# Minibinder design review: an L1 element RRM domain-containing protein

The target is the L1 transposable element RRM domain-containing protein of Sarcophilus harrisii.

Target sequence: MEKNSTDQNNTFKNSIGHIQKEVKKAIEENNSLKIRTEQIETNDSLRQQESVKQKQKNDKLEKTTNYLLTKTTDLENRSRRDNLRIIGLSENYDEKKSLDTILQEIIKENCPDVIESEGKIGIERIHRTPSERNPKIKTPRNIVAKFQNYKIKEKILQAAKKKPFKYRGATIRITQDLAASTLKERRA

Starting binder: SSEEEDEILAETRALLARLQRAREQNRADPTKEASDEVERLAQQLIPLLAEAERIWAENERQQ

Predicted structure:
Amino acid sequence: MEKNSTDQNNTFKNSIGHIQKEVKKAIEENNSLKIRTEQIETNDSLRQQESVKQKQKNDKLEKTTNYLLTKTTDLENRSRRDNLRIIGLSENYDEKKSLDTILQEIIKENCPDVIESEGKIGIERIHRTPSERNPKIKTPRNIVAKFQNYKIKEKILQAAKKKPFKYRGATIRITQDLAASTLKERRA
Amino acid sequence: SSEEEDEILAETRALLARLQRAREQNRADPTKEASDEVERLAQQLIPLLAEAERIWAENERQQ
């Protein structure tokens, strides 16, 4: 009787010991999972904070870049202040005659009062643009003329706004020389 | 001088074109490298525009 009770007590103690080991193991595993979960949540929070910082940097860069584009466009247009564009003049005319001479004739034909008051109009430089002709493009290249006197340039431009200019029967257009970005903006 | 103005504007135009391409690339595929390239080019253009402004201001006073 007493020997049987001792054997049952030992078996019972071994079972409790096993259960106690399994409970301790489960607690340690749960604590380990808590630590890993907290690390995952912290890493996700840091990733979200970094994403916000990058977006803020990109937003600031967009504002800075837009400002620089505006400033560059303003400087380009100031450099073109004394320029006019002549559009639609056939390439044939400047084969044997200088563009300066042709421009004087255009002004005389369309603005004779300017020639009468000023005589020969001061032109610093005049050329076709682009310098290389694309043979696939059949329209004449534009001419850019830089005037020595802004006031005379403005008189010619305002006259061209009031009525179409012609050269020897052909219609031509006279416009302010503007930066490409300014022209694109005005078309929109 | 007119030559000095032409040179600074050509340099400015070239750098702006590079900046606009980098900006388009950053919009299409926003990476740290892409945004760093936009910033690098913008930081180069700022002092260049300041120099262009000084040249124009000096030339206007001599007119």

All structures and outcomes here are computed, not measured in an assay.

## Design 1: Pro47Glu+Glu53Asp

The predicted binding outlook for Pro47Glu+Glu53Asp, both in binder helix 2, is positive. Glu53 forms salt bridges with target Lys71 and Arg78 and rests against Leu75, whereas the shorter Asp53 only grazes Arg78. Position 47 has no steady contact either way. Binder Ala52 and Trp56 now meet target Leu75, while Leu49 loosens. Removing a mid-helix proline may steady the binder, but neither mutation is isolated. This design becomes the reference.

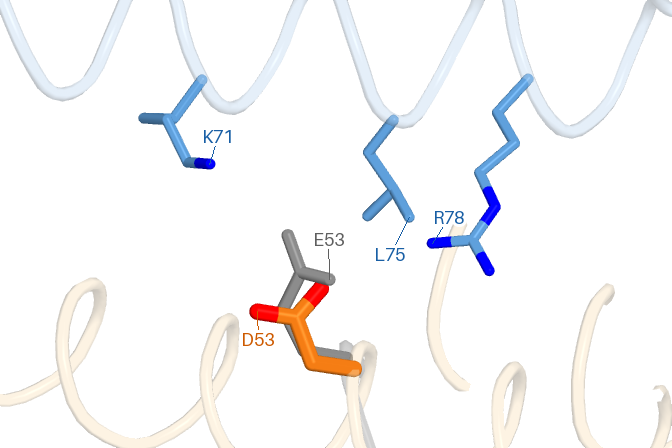
Glu53Asp with target Lys71, Leu75 and Arg78, showing the old side chain in gray, the new in orange and target residues in blue. Each close-up shows one of several predicted models, with close polar atoms joined by dashes; only those that persist from model to model count as bonds in the text.

## Design 2: Asn26Tyr+Arg27Asn

Asn26Tyr+Arg27Asn, in helix 1, is predicted to make the binder hold the target less well. Tyr26 keeps the hydrogen bond to target Asn58 and adds packing there. However, neutral Asn27 gives up the salt bridge to target Glu62, and binder Arg23 loses its own as well. The lost charge pairing probably outweighs the new packing. The reference stays.

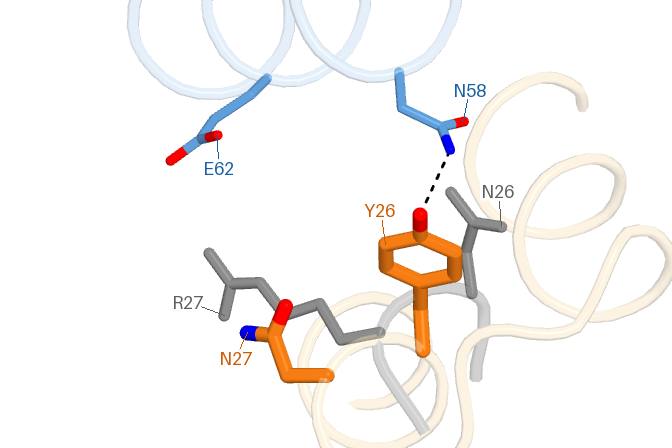
Asn26Tyr+Arg27Asn with target Asn58 and Glu62.

## Design 3: Arg27Asn+Leu49Phe

For Arg27Asn+Leu49Phe, the computed call is weaker binding than the reference. In helix 2, Phe49 lies against target Leu68, Lys71, Thr72 and Leu75, which Leu49 only brushes, although binder Ala52 slips off Leu75. Asn27 again forfeits the bridge to target Glu62. That may be the main cost, so phenylalanine itself remains unjudged. Both mutations are dropped.

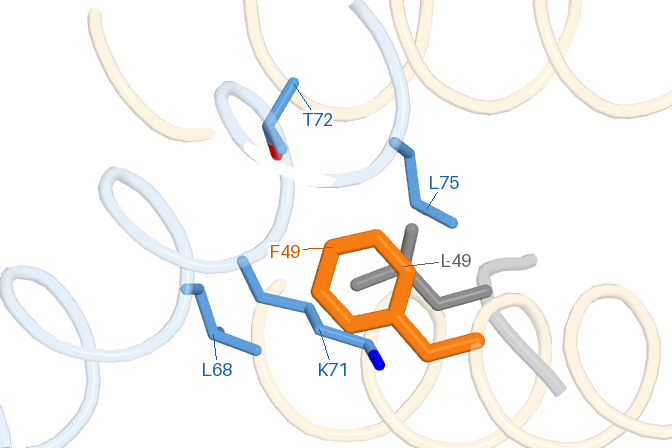
Leu49Phe with target Leu68, Lys71, Thr72 and Leu75.

## Design 4: Arg27Lys

The Arg27Lys substitution reduces predicted affinity. Lysine keeps the positive charge, yet the salt bridge to target Glu62 fades to a glancing contact. Charge alone is evidently insufficient: arginine's longer reach and broad guanidinium group seem to matter. Arg27 stays.

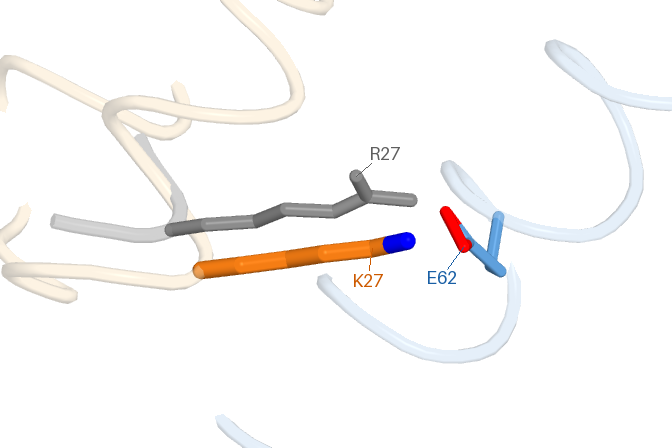
Arg27Lys with target Glu62.

## Design 5: Glu39Tyr

The predicted outlook for Glu39Tyr is strongly negative. In helix 2, Glu39 pairs with target Lys57 and leans on Leu61. With tyrosine, the binder cannot be placed reliably, so there are no new contacts to interpret. Lost charge and added bulk are both plausible causes. The reference is unchanged.

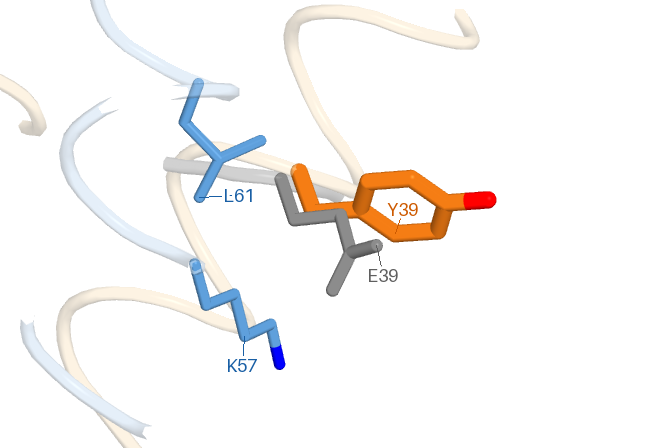
Glu39Tyr with target Lys57 and Leu61.

## Design 6: Glu39Asp

Glu39Asp is expected to make the binder grip the target less tightly. Asp39 still touches target Leu61 but forms no salt bridge with Lys57. Since the charge is conserved, the likely problem is a side chain one methylene too short. Glu39 is retained.

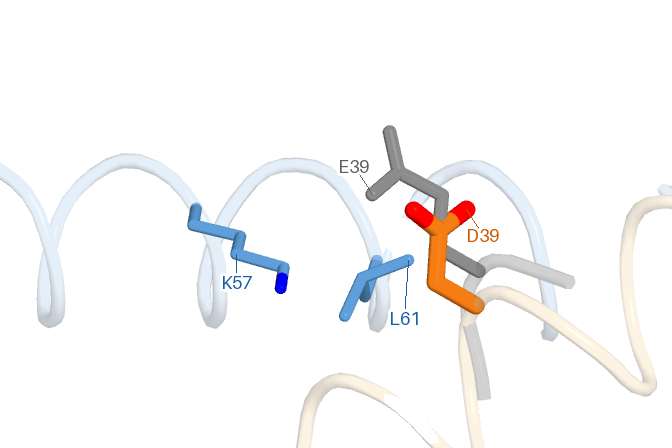
Glu39Asp with target Lys57 and Leu61.

## Design 7: Ala42Leu+Leu45Val

Ala42Leu+Leu45Val is computed to bind far more weakly than the reference. Both helix 2 positions face target Leu68, Ala42 lightly and Leu45 closely. The mutant has no dependable modelled arrangement. Leucine may crowd position 42, or the shorter, beta-branched valine may suit the helix and its packing poorly; the two effects cannot be separated. Neither mutation is kept.

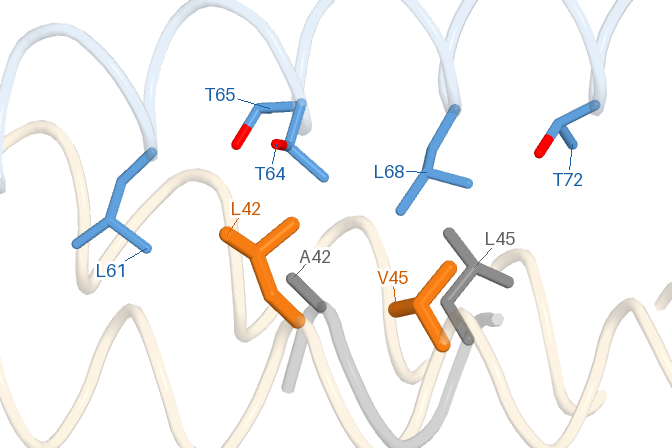
Ala42Leu+Leu45Val with target Leu61, Thr64, Thr65, Leu68 and Thr72.

## Design 8: Leu9Lys+Arg13Asn

The Leu9Lys+Arg13Asn pair, in helix 1, lowers predicted affinity. Lys9 takes over the salt bridge to target Glu76 from Arg13, while Asn13 offers only a hydrogen bond. Lys9 also inherits the unfavorable closeness to target Arg80. Meanwhile, position 9 and binder Trp56 both lose their packing against target Leu75. The exchange appears to cost hydrophobic contact for no electrostatic gain, and the reference stands.

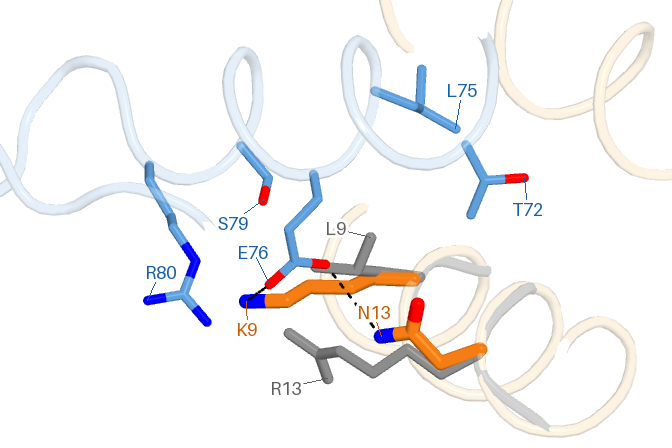
Leu9Lys+Arg13Asn with target Thr72, Leu75, Glu76, Ser79 and Arg80.

## Design 9: Asp36Gln+Leu49Met

For Asp36Gln+Leu49Met, both in helix 2, the modelled binding outlook is sharply negative. Neutral Gln36 loses the salt bridge to target Lys57 and finds no other steady partner. Met49 settles against target Leu68 and Lys71, and binder Ser35 gains a hydrogen bond to target Asn58. The missing bridge is the likelier cause, though neither mutation is tested alone. Both are discarded.

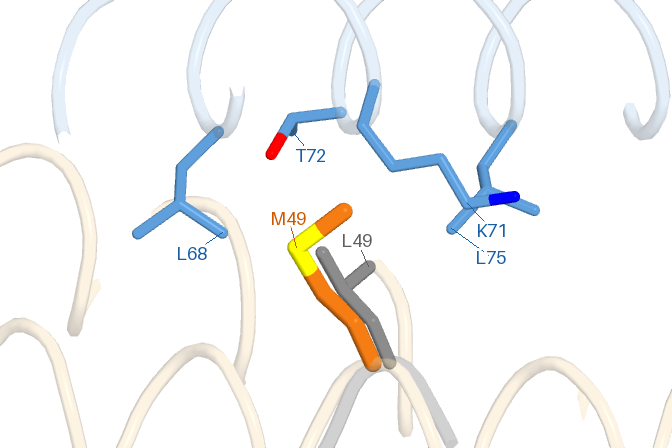
Leu49Met with target Leu68, Lys71, Thr72 and Leu75.

## Design 10: Glu39Tyr+Leu49Val

Glu39Tyr+Leu49Val is predicted to make the binder much worse at holding the target. No reliable placement emerges. Tyr39 removes the acid that pairs with target Lys57, and Val49 shortens a side chain already in light contact. Glu39Tyr alone produces a similar collapse, so this says little about valine. The reference stays.

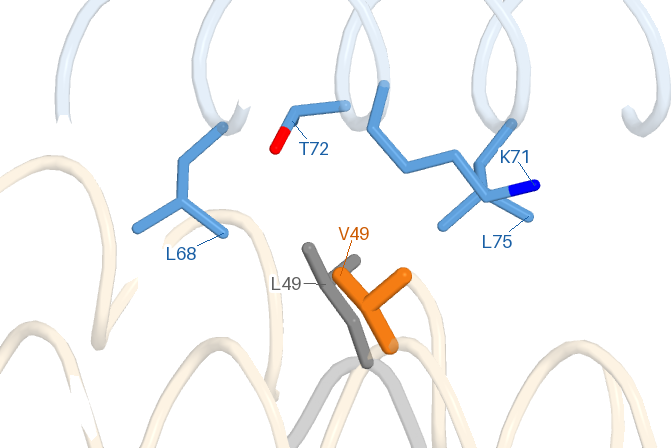
Leu49Val with target Leu68, Lys71, Thr72 and Leu75.

## Design 11: Leu19Phe+Arg27Glu

With Leu19Phe+Arg27Glu, computed binding falls far below the reference. Phe19 extends its helix 1 contact from target Thr65 to Leu68. Glu27 makes no steady contact, and binder Arg23 also loses its bridge to target Glu62. Binder Leu16 and Gln20 both leave target Leu69. Charge reversal near Glu62 probably hurts, and the larger ring may displace its neighbors. Neither mutation goes forward.

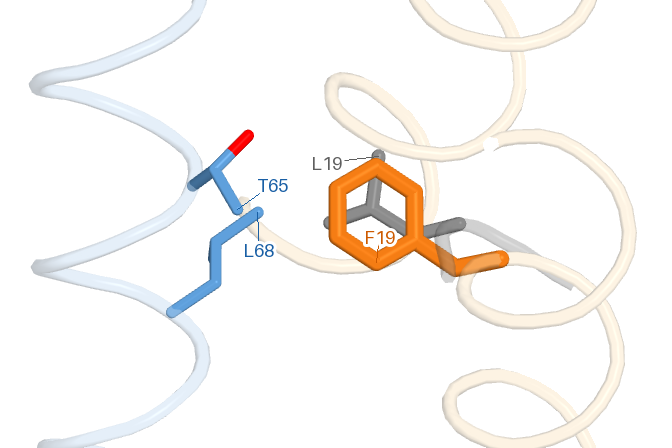
Leu19Phe with target Thr65 and Leu68.

## Design 12: Leu9Met

The Leu9Met substitution enhances predicted affinity. Met9 preserves leucine's packing against target Leu75 and Glu76 and also reaches Ser79, although binder Ala52 loses its packing with Leu75. A longer, flexible, uncharged side chain seems to fit this end of the target helix well. This design becomes the reference.

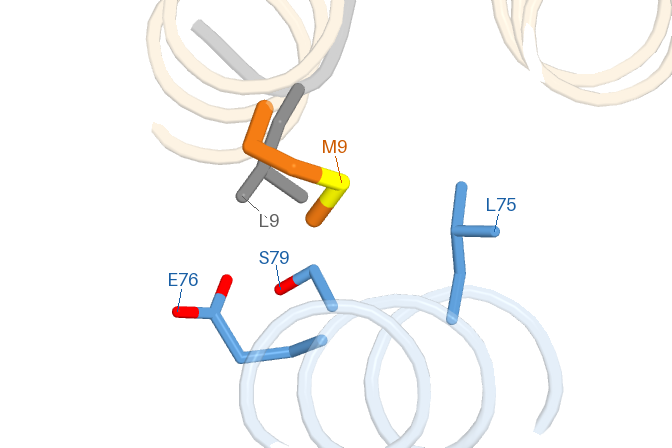
Leu9Met with target Leu75, Glu76 and Ser79.

## Design 13: Ala52Gly+Trp56Phe

The predicted outlook for Ala52Gly+Trp56Phe, in helix 2, is positive. Gly52 skims target Leu75 as alanine does, and Phe56 keeps tryptophan's contacts with Leu75 and Ser79. The gain is indirect: binder Leu49 now packs against target Leu75. Smaller residues may let the helix sit closer, despite glycine's usual cost to helix stability, but neither mutation can take sole credit. Both enter the reference.

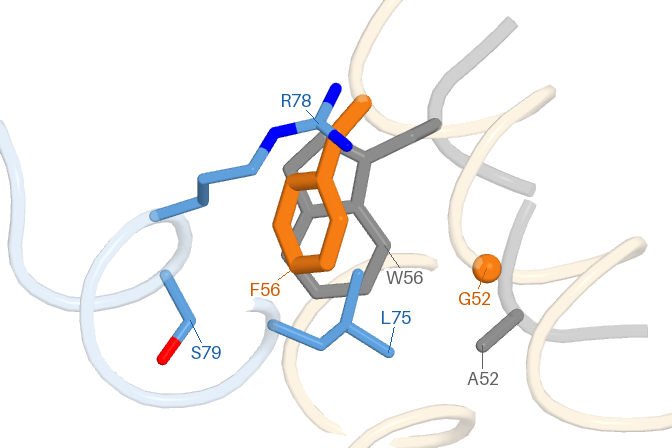
Ala52Gly+Trp56Phe with target Leu75, Arg78 and Ser79.

## Design 14: Gly52Thr

Gly52Thr is expected to leave the binder less able to hold the target. Thr52 packs against target Leu75, and binder Asp53 gains a salt bridge to target Lys71. In exchange, binder Leu49 leaves target Leu75, Met9 leaves Ser79, and Glu5 loses its bridge to Lys146. The branched side chain may act as a wedge that disturbs other contacts. Gly52 remains.

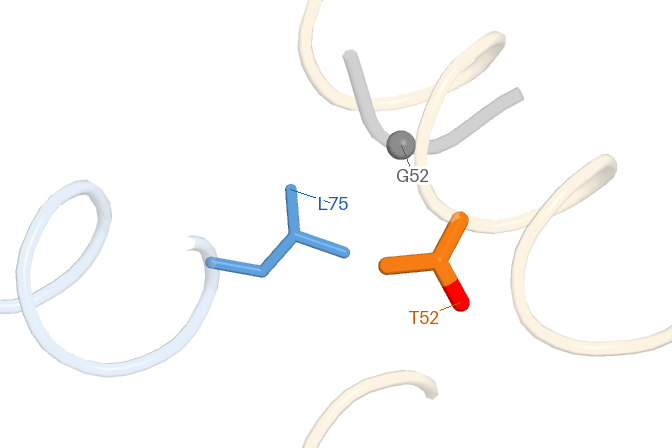
Gly52Thr with target Leu75.

## Design 15: Ser2Gln+Glu39Asn

The computed call for Ser2Gln+Glu39Asn is weaker binding than the reference. At the start of helix 1, Ser2 hydrogen-bonds to target strand residues Glu124, Arg125 and Lys146. Gln2 keeps only the Lys146 bond and rests against Arg125. Asn39, like Asp39, touches target Leu61 without bridging to Lys57. Polar contacts thin at both ends of the interface, so either mutation could contribute. The reference holds.

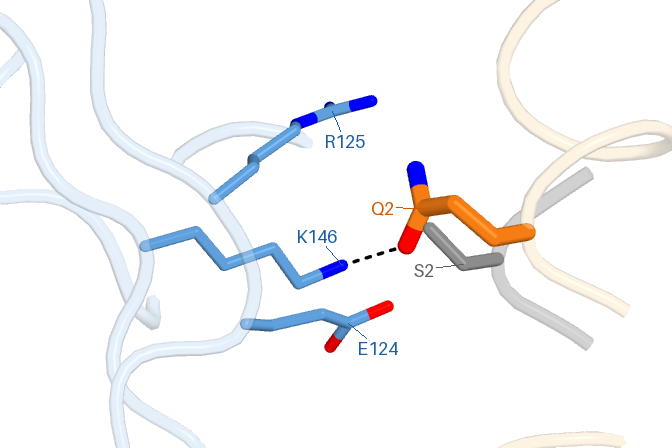
Ser2Gln with target Glu124, Arg125 and Lys146.

## Design 16: Leu45Tyr

The Leu45Tyr substitution is roughly neutral for predicted affinity. Tyr45 keeps the contact with target Leu68 and adds packing and a hydrogen bond to Thr72. Other helix 2 residues gain contacts with target Leu68 and Arg78, but in helix 1, Leu16, Gln20 and Arg23 lose packing with target Thr72, Leu69 and Glu62, respectively. Gains and losses appear to cancel, and Leu45 stays.

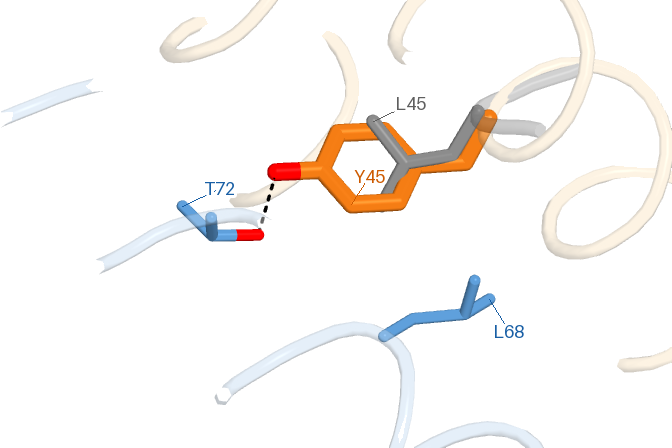
Leu45Tyr with target Leu68 and Thr72.

## Final design and what the target favors

Design 13 is the best overall, carrying Leu9Met+Pro47Glu+Ala52Gly+Glu53Asp+Trp56Phe. It is predicted to bind far better than the starting binder, with a confidently modelled interface.

Final binder: SSEEEDEIMAETRALLARLQRAREQNRADPTKEASDEVERLAQQLIELLAEGDRIFAENERQQ

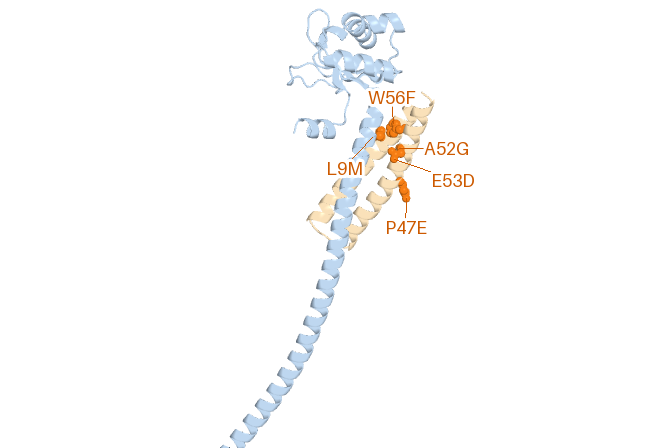
The whole final complex, with the target in pale blue, the binder in pale orange and side chains that differ from the start as orange spheres.

The predictions favor a largely hydrophobic face along the target's helix. Binder Val38 covers target Leu61, Leu19 meets Thr65, Leu16 meets Leu69 and Thr72, and Leu45 and Ile46 cover Leu68. Around target Leu75, the preferred combination is flexible Met9, Leu49 and aromatic Phe56, with a minimal side chain at 52.

Around that face, they favor complementary charges with enough reach. Binder Arg23 and Arg27 pair with target Glu62, and Asp36 and Glu39 with Lys57. The evidence is cleanest at 27 and 39, where even same-charge replacements weaken predicted binding. At the other end, binder Arg13 pairs with target Glu76 and Asp53 with Arg78, while Ser2, Glu5 and Asp6 engage the target's strand residues.

The predictions argue against shortening, neutralizing or reversing the charges at binder positions 27 and 39, and against threonine at 52. Leucine at 42 with valine at 45 also fares badly, though tyrosine at 45 is tolerated. Extra packing at one position is not enough when it costs established contacts elsewhere.